# Editing a minibinder against a Treponema ASCH domain-containing protein

Target, an ASCH domain-containing protein from Treponema: MTIGEYWDKFLAESKQNPDEVGFSGELSFAERGVVGNEQLALVLSGKRTVTFTAFDSYAINREPLPVSGEVFIVEDKDGEPRGIVEVTDVSVIPFGEITWELARREGEDESLEEWREKQRDYMEDEAALCGFEFTDSSKVVCEVFRLIYR

Starting minibinder: SFSLLYFFNYLGLPPSSRKNIKPYFLIRIVRELREDEGFSDEEIYEELAKYFSKEYVENLRKLVERKA

In silico complex, binder last:
């Protein structure tokens, strides 16, 4: 099913006017190989309701920050549409100040310490790939969302 | 034989919009192509440069060597 067909199906089933409702883009949580659709499964089950992006990634790409109310089509590892999420909160928080209440929404870790260790390593590698520095004082864009269609 | 283009297409590395590709996944792919499939670093990074900026590919090269 194409992205457009999936969106039209959502609009029809939710009885929304296509001239009044749109989506802001696609999100992929899929990773190739053994971990392919594991993050997608967390989103589709409601266990994952947050995503974290280094603030500097938006600056380097010259992209606007997301805003509450934006809607994204969620794709699987093959690019097939599998769900729709709505952003309910956007905050910019220094990495070392992100709370367990927020971090636990990723749905994988059992403690803030476990989440921080894994996420720091990820953010440092992403920063190296993109050509910026990442530290515990670096700002993180924290997007809270909810699944609105599956 | 197995081409890099076929391998990248199978892994879903199409042009442009792969902002959610995790660093550990890219590192793993480079290592698998080098060690399991026998491609040279030159072959691997030249193919990646068709989909990512030269700077990004150079940074990936450095990161792969750092994590070795």
């Amino acid at each position: 099913m194409t992205i457009g067909e999936y969106w039209d199906k959502f609009l029809a089933e939710s009885k929304q006017n296509p001239d009044e409702v749109g989506f802001s883009g696609e999100l992929s949580f899929a990773e190739r190989g053994v971990v392919g659709n594991e993050q997608l499964a967390l989103v589709l089950s409601g266990k994952r309701t947050v995503t974290f992006t280094a603030f500097d990634s938006y600056a380097i790409n010259r992209e606007p920050l997301p805003v509450s109310g934006e809607v994204f089509i969620v794709e699987d590892k093959d690019g097939e549409p599998r769900g729709i999420v709505e952003v309910t909160d956007v905050s910019v928080i220094p990495f070392g100040e992100i709370t367990w209440e927020l971090a636990r929404r990723e749905g994988e870790d059992e403690s803030l310490e476990e989440w921080r260790e894994k996420q720091r390593d990820y953010m440092e590698d992403e920063a190296a790939l993109c050509g910026f520095e990442f530290t515990d004082s670096s700002k993180v864009v924290c997007e809270v969302f909810r699944l609105i269609y599956r | 034989s197995f081409s890099l283009l076929y391998f990248f297409n199978y892994l879903g590395l199409p042009p442009s919009s792969r902002k959610n590709i995790k660093p550990y996944f890219l590192i793993r792919i480079v290592r698998e192509l080098r060690e399991d499939e026998g491609f040279s670093d030159e072959e691997i990074y030249e193919e990646l440069a068709k989909y990512f900026s030269k700077e990004y590919v150079e940074n990936l090269r450095k990161l792969v060597e750092r994590k070795a």

Every structure and binding outcome here comes from computation, not from experiment.

## L11→E and Y56→P

What happens with glutamate in the binder's helix 1 and proline in helix 4?

Result: The calculation disfavors this variant. Neither it nor the parent sequence, here the starting design, docks reliably, so contacts offer no explanation. Proline may disrupt the helix.

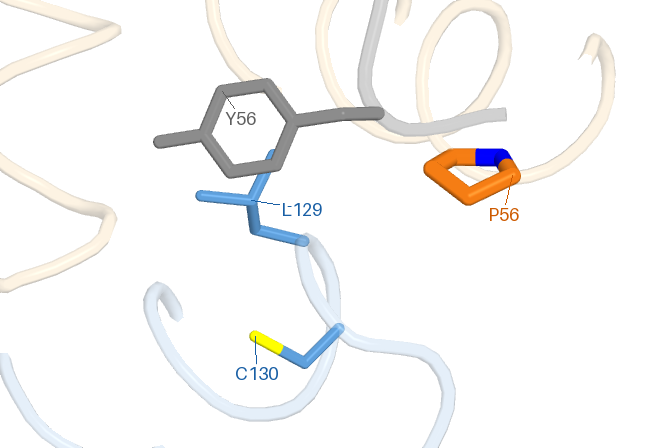
Y56→P near target L129 and C130, with the old side chain gray, the new one orange and target residues blue. Dashes in these pictures mark polar contacts in a single prediction; the description keeps to bonds found in a majority of the models.

## G12→E

Does replacing a flexible loop glycine with glutamate matter?

Result: The calculation is essentially indifferent. The binder's placement remains uncertain, and the parent sequence stays.

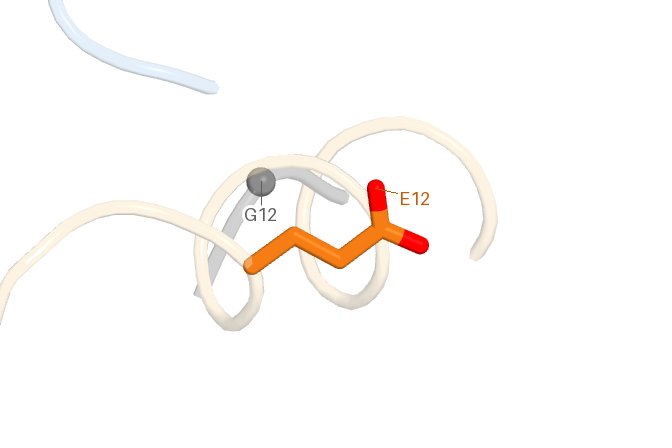
G12→E, with the old binder overlaid on the new pose and no target residue close enough to draw.

## P23→W and R28→K

How does helix 2 respond to a bulky tryptophan and an exchange of positive side chains?

Result: The pair is disfavored. With no dependable docking before or after, the cause is unclear.

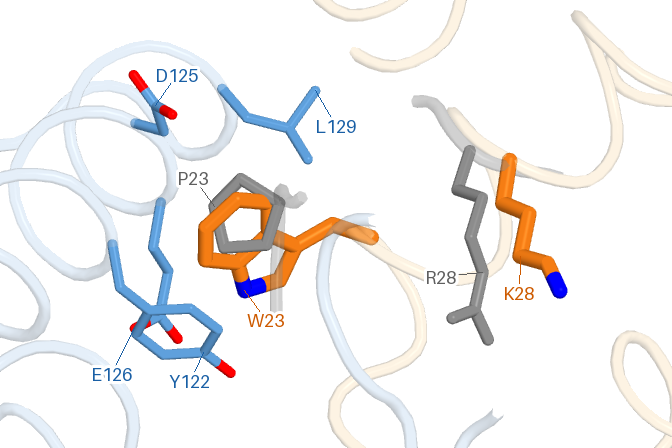
P23→W and R28→K with target Y122, D125, E126 and L129, the old binder overlaid on the new pose.

## P23→A and F25→V

What about alanine and valine in helix 2?

Result: This variant is favored and becomes the parent sequence. A credible pose emerges: binder A23 rests against target D125 and makes a backbone hydrogen bond to target E126, while binder V25 meets target E31. Unlike proline, alanine has a backbone NH to donate, which may help, though neither replacement is tested alone.

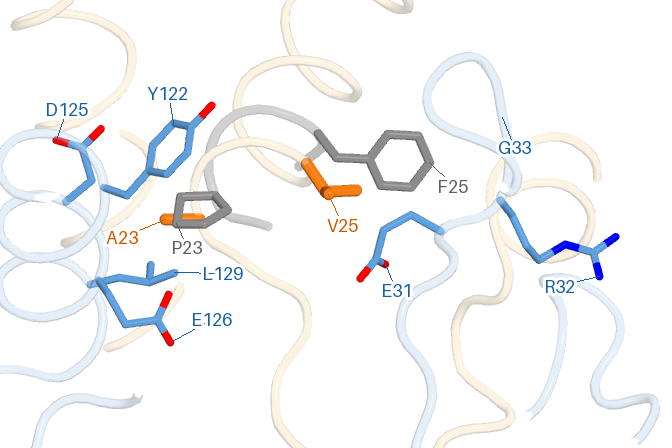
P23→A and F25→V with target E31, R32, D125 and E126.

## K22→M, Y56→R and K67→G

What follows from replacing lysines in the loop and helix 4, and putting arginine at 56?

Result: The calculation strongly disfavors the trio, and the docking becomes uncertain. In the parent sequence, K67 forms salt bridges with target D121 and D125, and binder Y56 lies against target L129. Glycine cannot make those bridges, and arginine probably suits a leucine neighbor poorly.

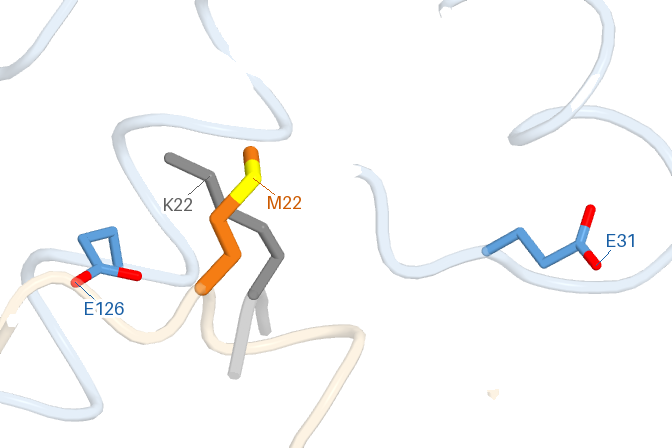
K22→M beside target E31 and E126.

## S17→A, Y24→D and Y56→I

How do a loop alanine, an aspartate in helix 2 and an isoleucine in helix 4 fare?

Result: They are strongly favored and carried forward. Binder D24 keeps tyrosine's contact with target Y122 and adds a salt bridge to target R32. Binder I56 still covers target L129, and A17 reaches target A30 and E31, where serine had no lasting contact.

The pose shifts too: binder V25 leaves target E31, whose backbone now hydrogen-bonds to that of binder K22. The new charge pair plausibly helps, but credit belongs to the whole set.

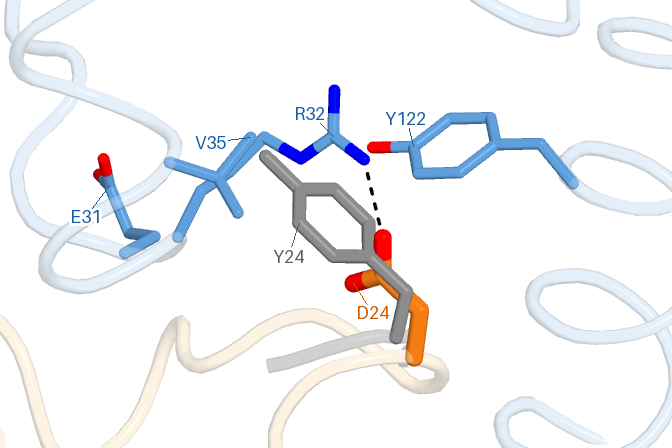
Y24→D among target E31, R32, V35 and Y122.

## L5→E, L13→I and K54→P

What comes of editing helix 1, the loop and helix 4 together?

Result: The calculation favors this variant, making it the parent sequence. The contacts do not show why. Binder positions 5 and 54 have no consistent target partner, and I13 only grazes target A30 and G33, whereas leucine sat against G33.

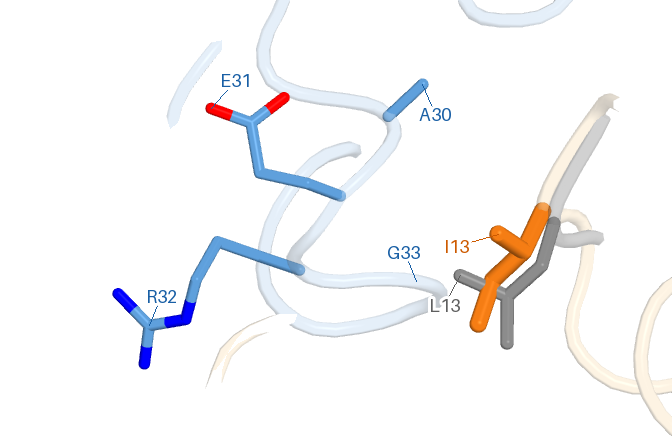
L13→I near target A30, E31, R32 and G33.

## I13→L, K22→P and A23→L

What if the loop regains L13 and takes a proline, while helix 2 takes a leucine?

Result: The combination is strongly disfavored, leaving no trustworthy pose. Proline may disrupt the backbone hydrogen bond between binder K22 and target E31. Leucine may also crowd the spot where binder A23 fits against target D125, E126 and L129.

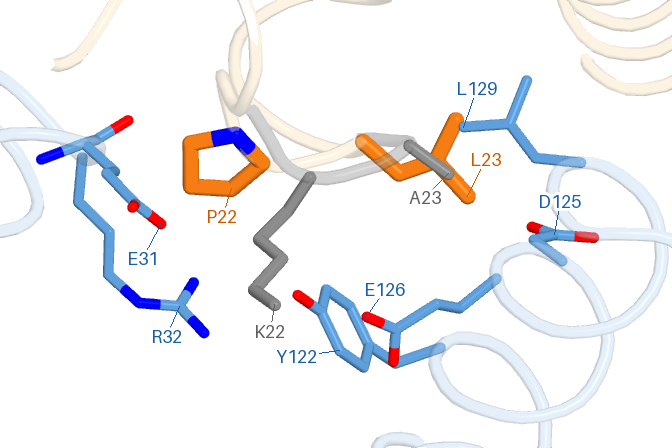
A23→L and K22→P with target E31, R32, D125, E126 and L129.

## V25→W and K67→Y

How are aromatic replacements in helices 2 and 4 received?

Result: The calculation strongly disfavors them. Binder W25 keeps valine's contact with target R32 and adds target V35, but binder K22 loses its backbone bond to target E31. Binder Y67 offers a hydrogen bond to target D125 in place of lysine's salt bridges. These losses seem to outweigh the added packing.

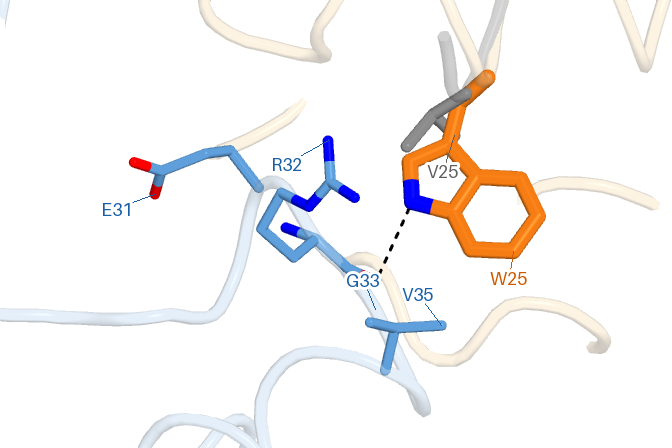
V25→W beside target E31, R32, G33 and V35.

## A17→V, N20→T and A23→I

What do beta-branched side chains do in the loop and helix 2?

Result: This variant is strongly disfavored and cannot be placed reliably. Both binder alanines sit directly against the target, A17 at target A30 and A23 at the helix bearing target D125, so extra bulk may not fit.

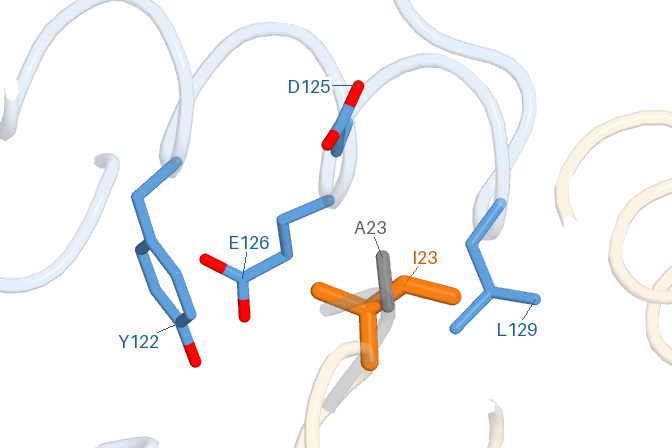
A23→I with target Y122, D125, E126 and L129.

## A17→K, L63→N and K67→Y

What about lysine in the loop, with asparagine and tyrosine in helix 4?

Result: The set is strongly disfavored by the calculation, and no convincing pose remains. Binder L63 normally lies against target D125 and A128. Making it smaller and polar while removing the charge of binder K67 could loosen helix 4, and K17 may contribute as well.

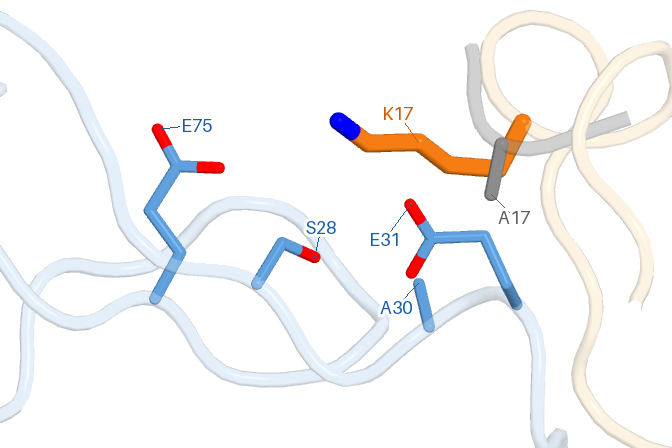
A17→K near target S28, A30, E31 and E75.

## P14→V, A17→L and I21→F

How does the loop handle more hydrophobic bulk?

Result: The calculation strongly disfavors it. The pose shifts, binder positions 14 and 17 leave target A30, and binder K22 loses its backbone bond to target E31. Binder D24 also ends up near that glutamate, where like charges probably repel.

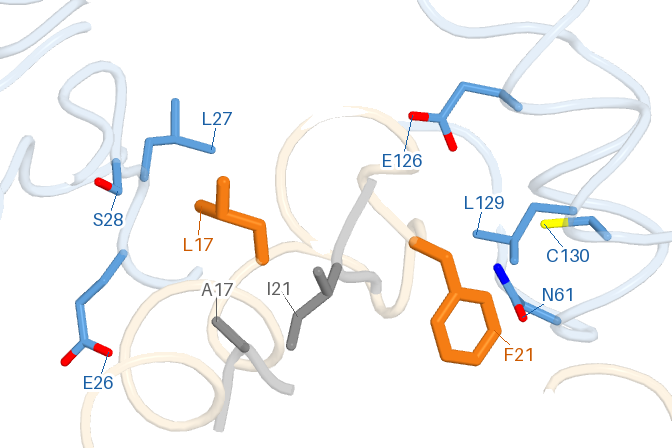
A17→L and I21→F with target E26, L27, S28, E126 and L129, the old binder overlaid on the new pose.

## R28→D

Does reversing a charge in helix 2 make a difference?

Result: The variant is neither favored nor disfavored, so R28 stays. Neither side chain engages the target steadily, which likely explains the tolerance.

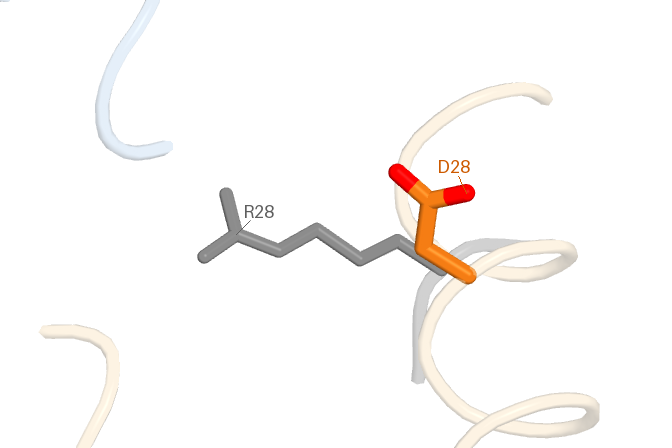
R28→D, with no target residue near enough to show.

## I21→L

What does moving one side-chain branch in the loop do?

Result: Leucine is favored and joins the parent sequence. Isoleucine only brushes target E31 and L129, while leucine settles against E31, although binder K22 loses its packing with target E126. Leucine's shape may better match the carbon stem of E31.

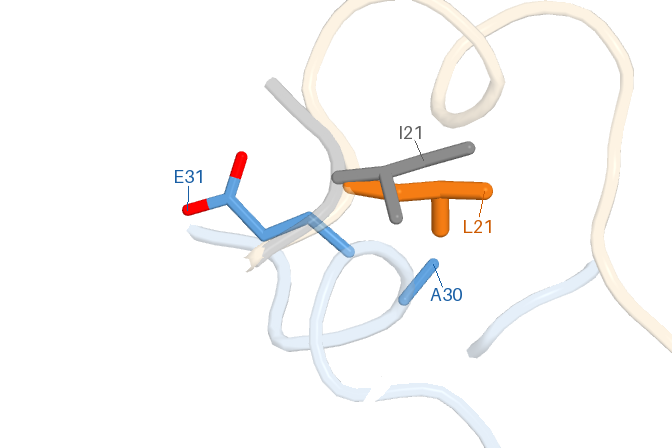
I21→L beside target A30 and E31.

## L26→G and L60→I

What happens when leucines in helices 2 and 4 become glycine and isoleucine?

Result: The pair is strongly disfavored. Target L129 loses a light contact from binder position 26 and much of its packing with position 60. The backbone bond from binder K22 to target E31 also disappears. Glycine may additionally destabilize helix 2.

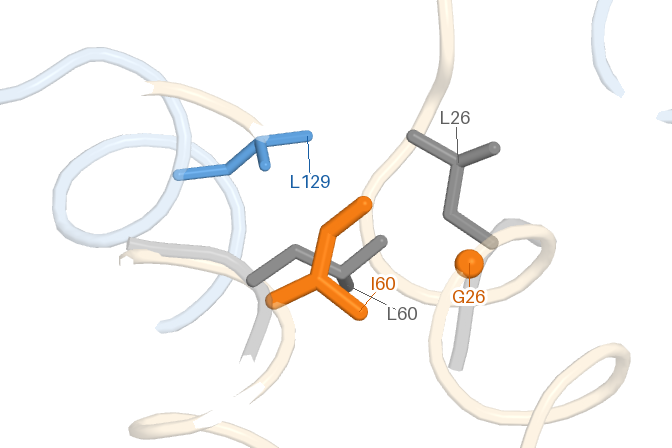
L60→I and L26→G around target L129.

## L21→F and I27→L

How do phenylalanine in the loop and leucine in helix 2 compare with the parent sequence?

Result: The calculation strongly disfavors them. Binder position 21 still meets target E31, and position 27 still meets target D125, so the contacts leave the drop unexplained.

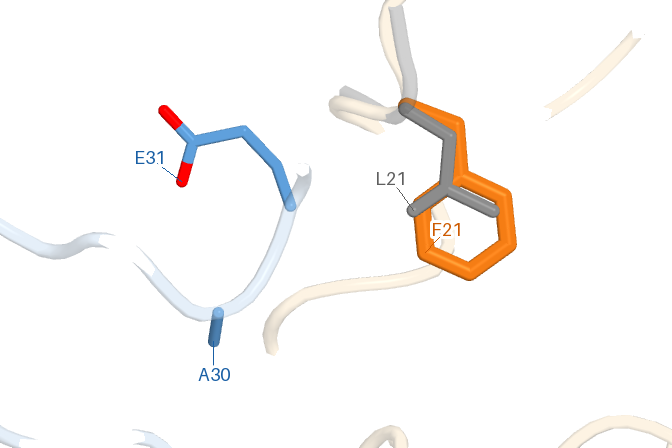
L21→F beside target A30 and E31.

## V25→T

What does trading a methyl for a hydroxyl in helix 2 change?

Result: The calculation rates the two about equally, and V25 stays. Threonine keeps the contact with target R32 and adds a hydrogen bond to its backbone. The cost of taking the hydroxyl out of water may cancel that gain.

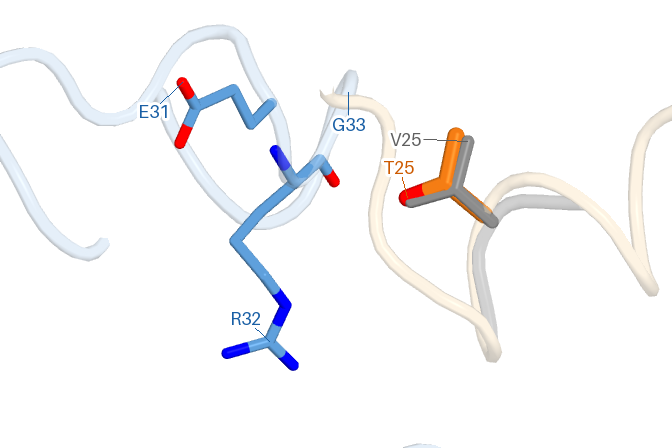
V25→T near target E31, R32 and G33.

## The replacements carried forward

The best design, strongly favored over the start, carries L5→E, L13→I, S17→A, I21→L, P23→A, Y24→D, F25→V, K54→P and Y56→I. Its interface is predicted with confidence.

Final sequence: SFSLEYFFNYLGIPPSARKNLKADVLIRIVRELREDEGFSDEEIYEELAKYFSPEIVENLRKLVERKA

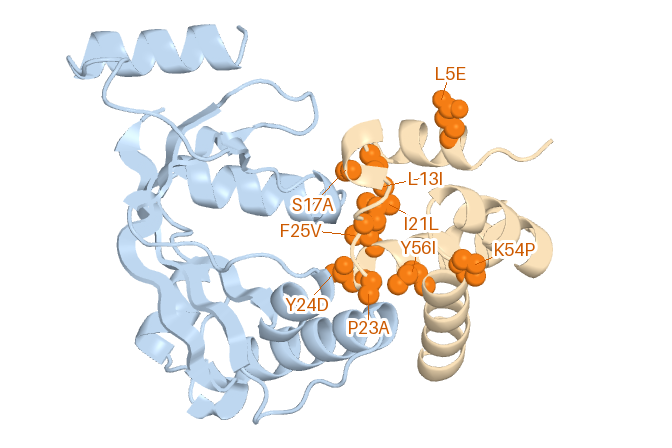
The final complex, with the target pale blue, the binder pale orange and side chains that differ from the start as orange spheres.

## What this target wants from a binder

The predictions favor complementary charges: an acid at binder position 24 for target R32, lysine at 22 for target E31 and E126, and lysine at 67 for target D121 and D125. Backbone hydrogen bonds also link binder K22 to target E31 and binder A23 to target E126.

They also favor close, mostly nonpolar packing. Binder P14 and A17 meet target A30, binder L21 meets target E31, and valine or threonine at 25 meets target R32. Binder A23, I56, N59 and L60 surround target L129, while binder I27 and L63 lie against target D125.

The calculation disfavors variants that enlarge binder A17 or A23, put phenylalanine at 21, replace K22 or K67, or thin the packing around target L129. Each of those changes comes alongside other replacements, so they are patterns to avoid rather than isolated causes.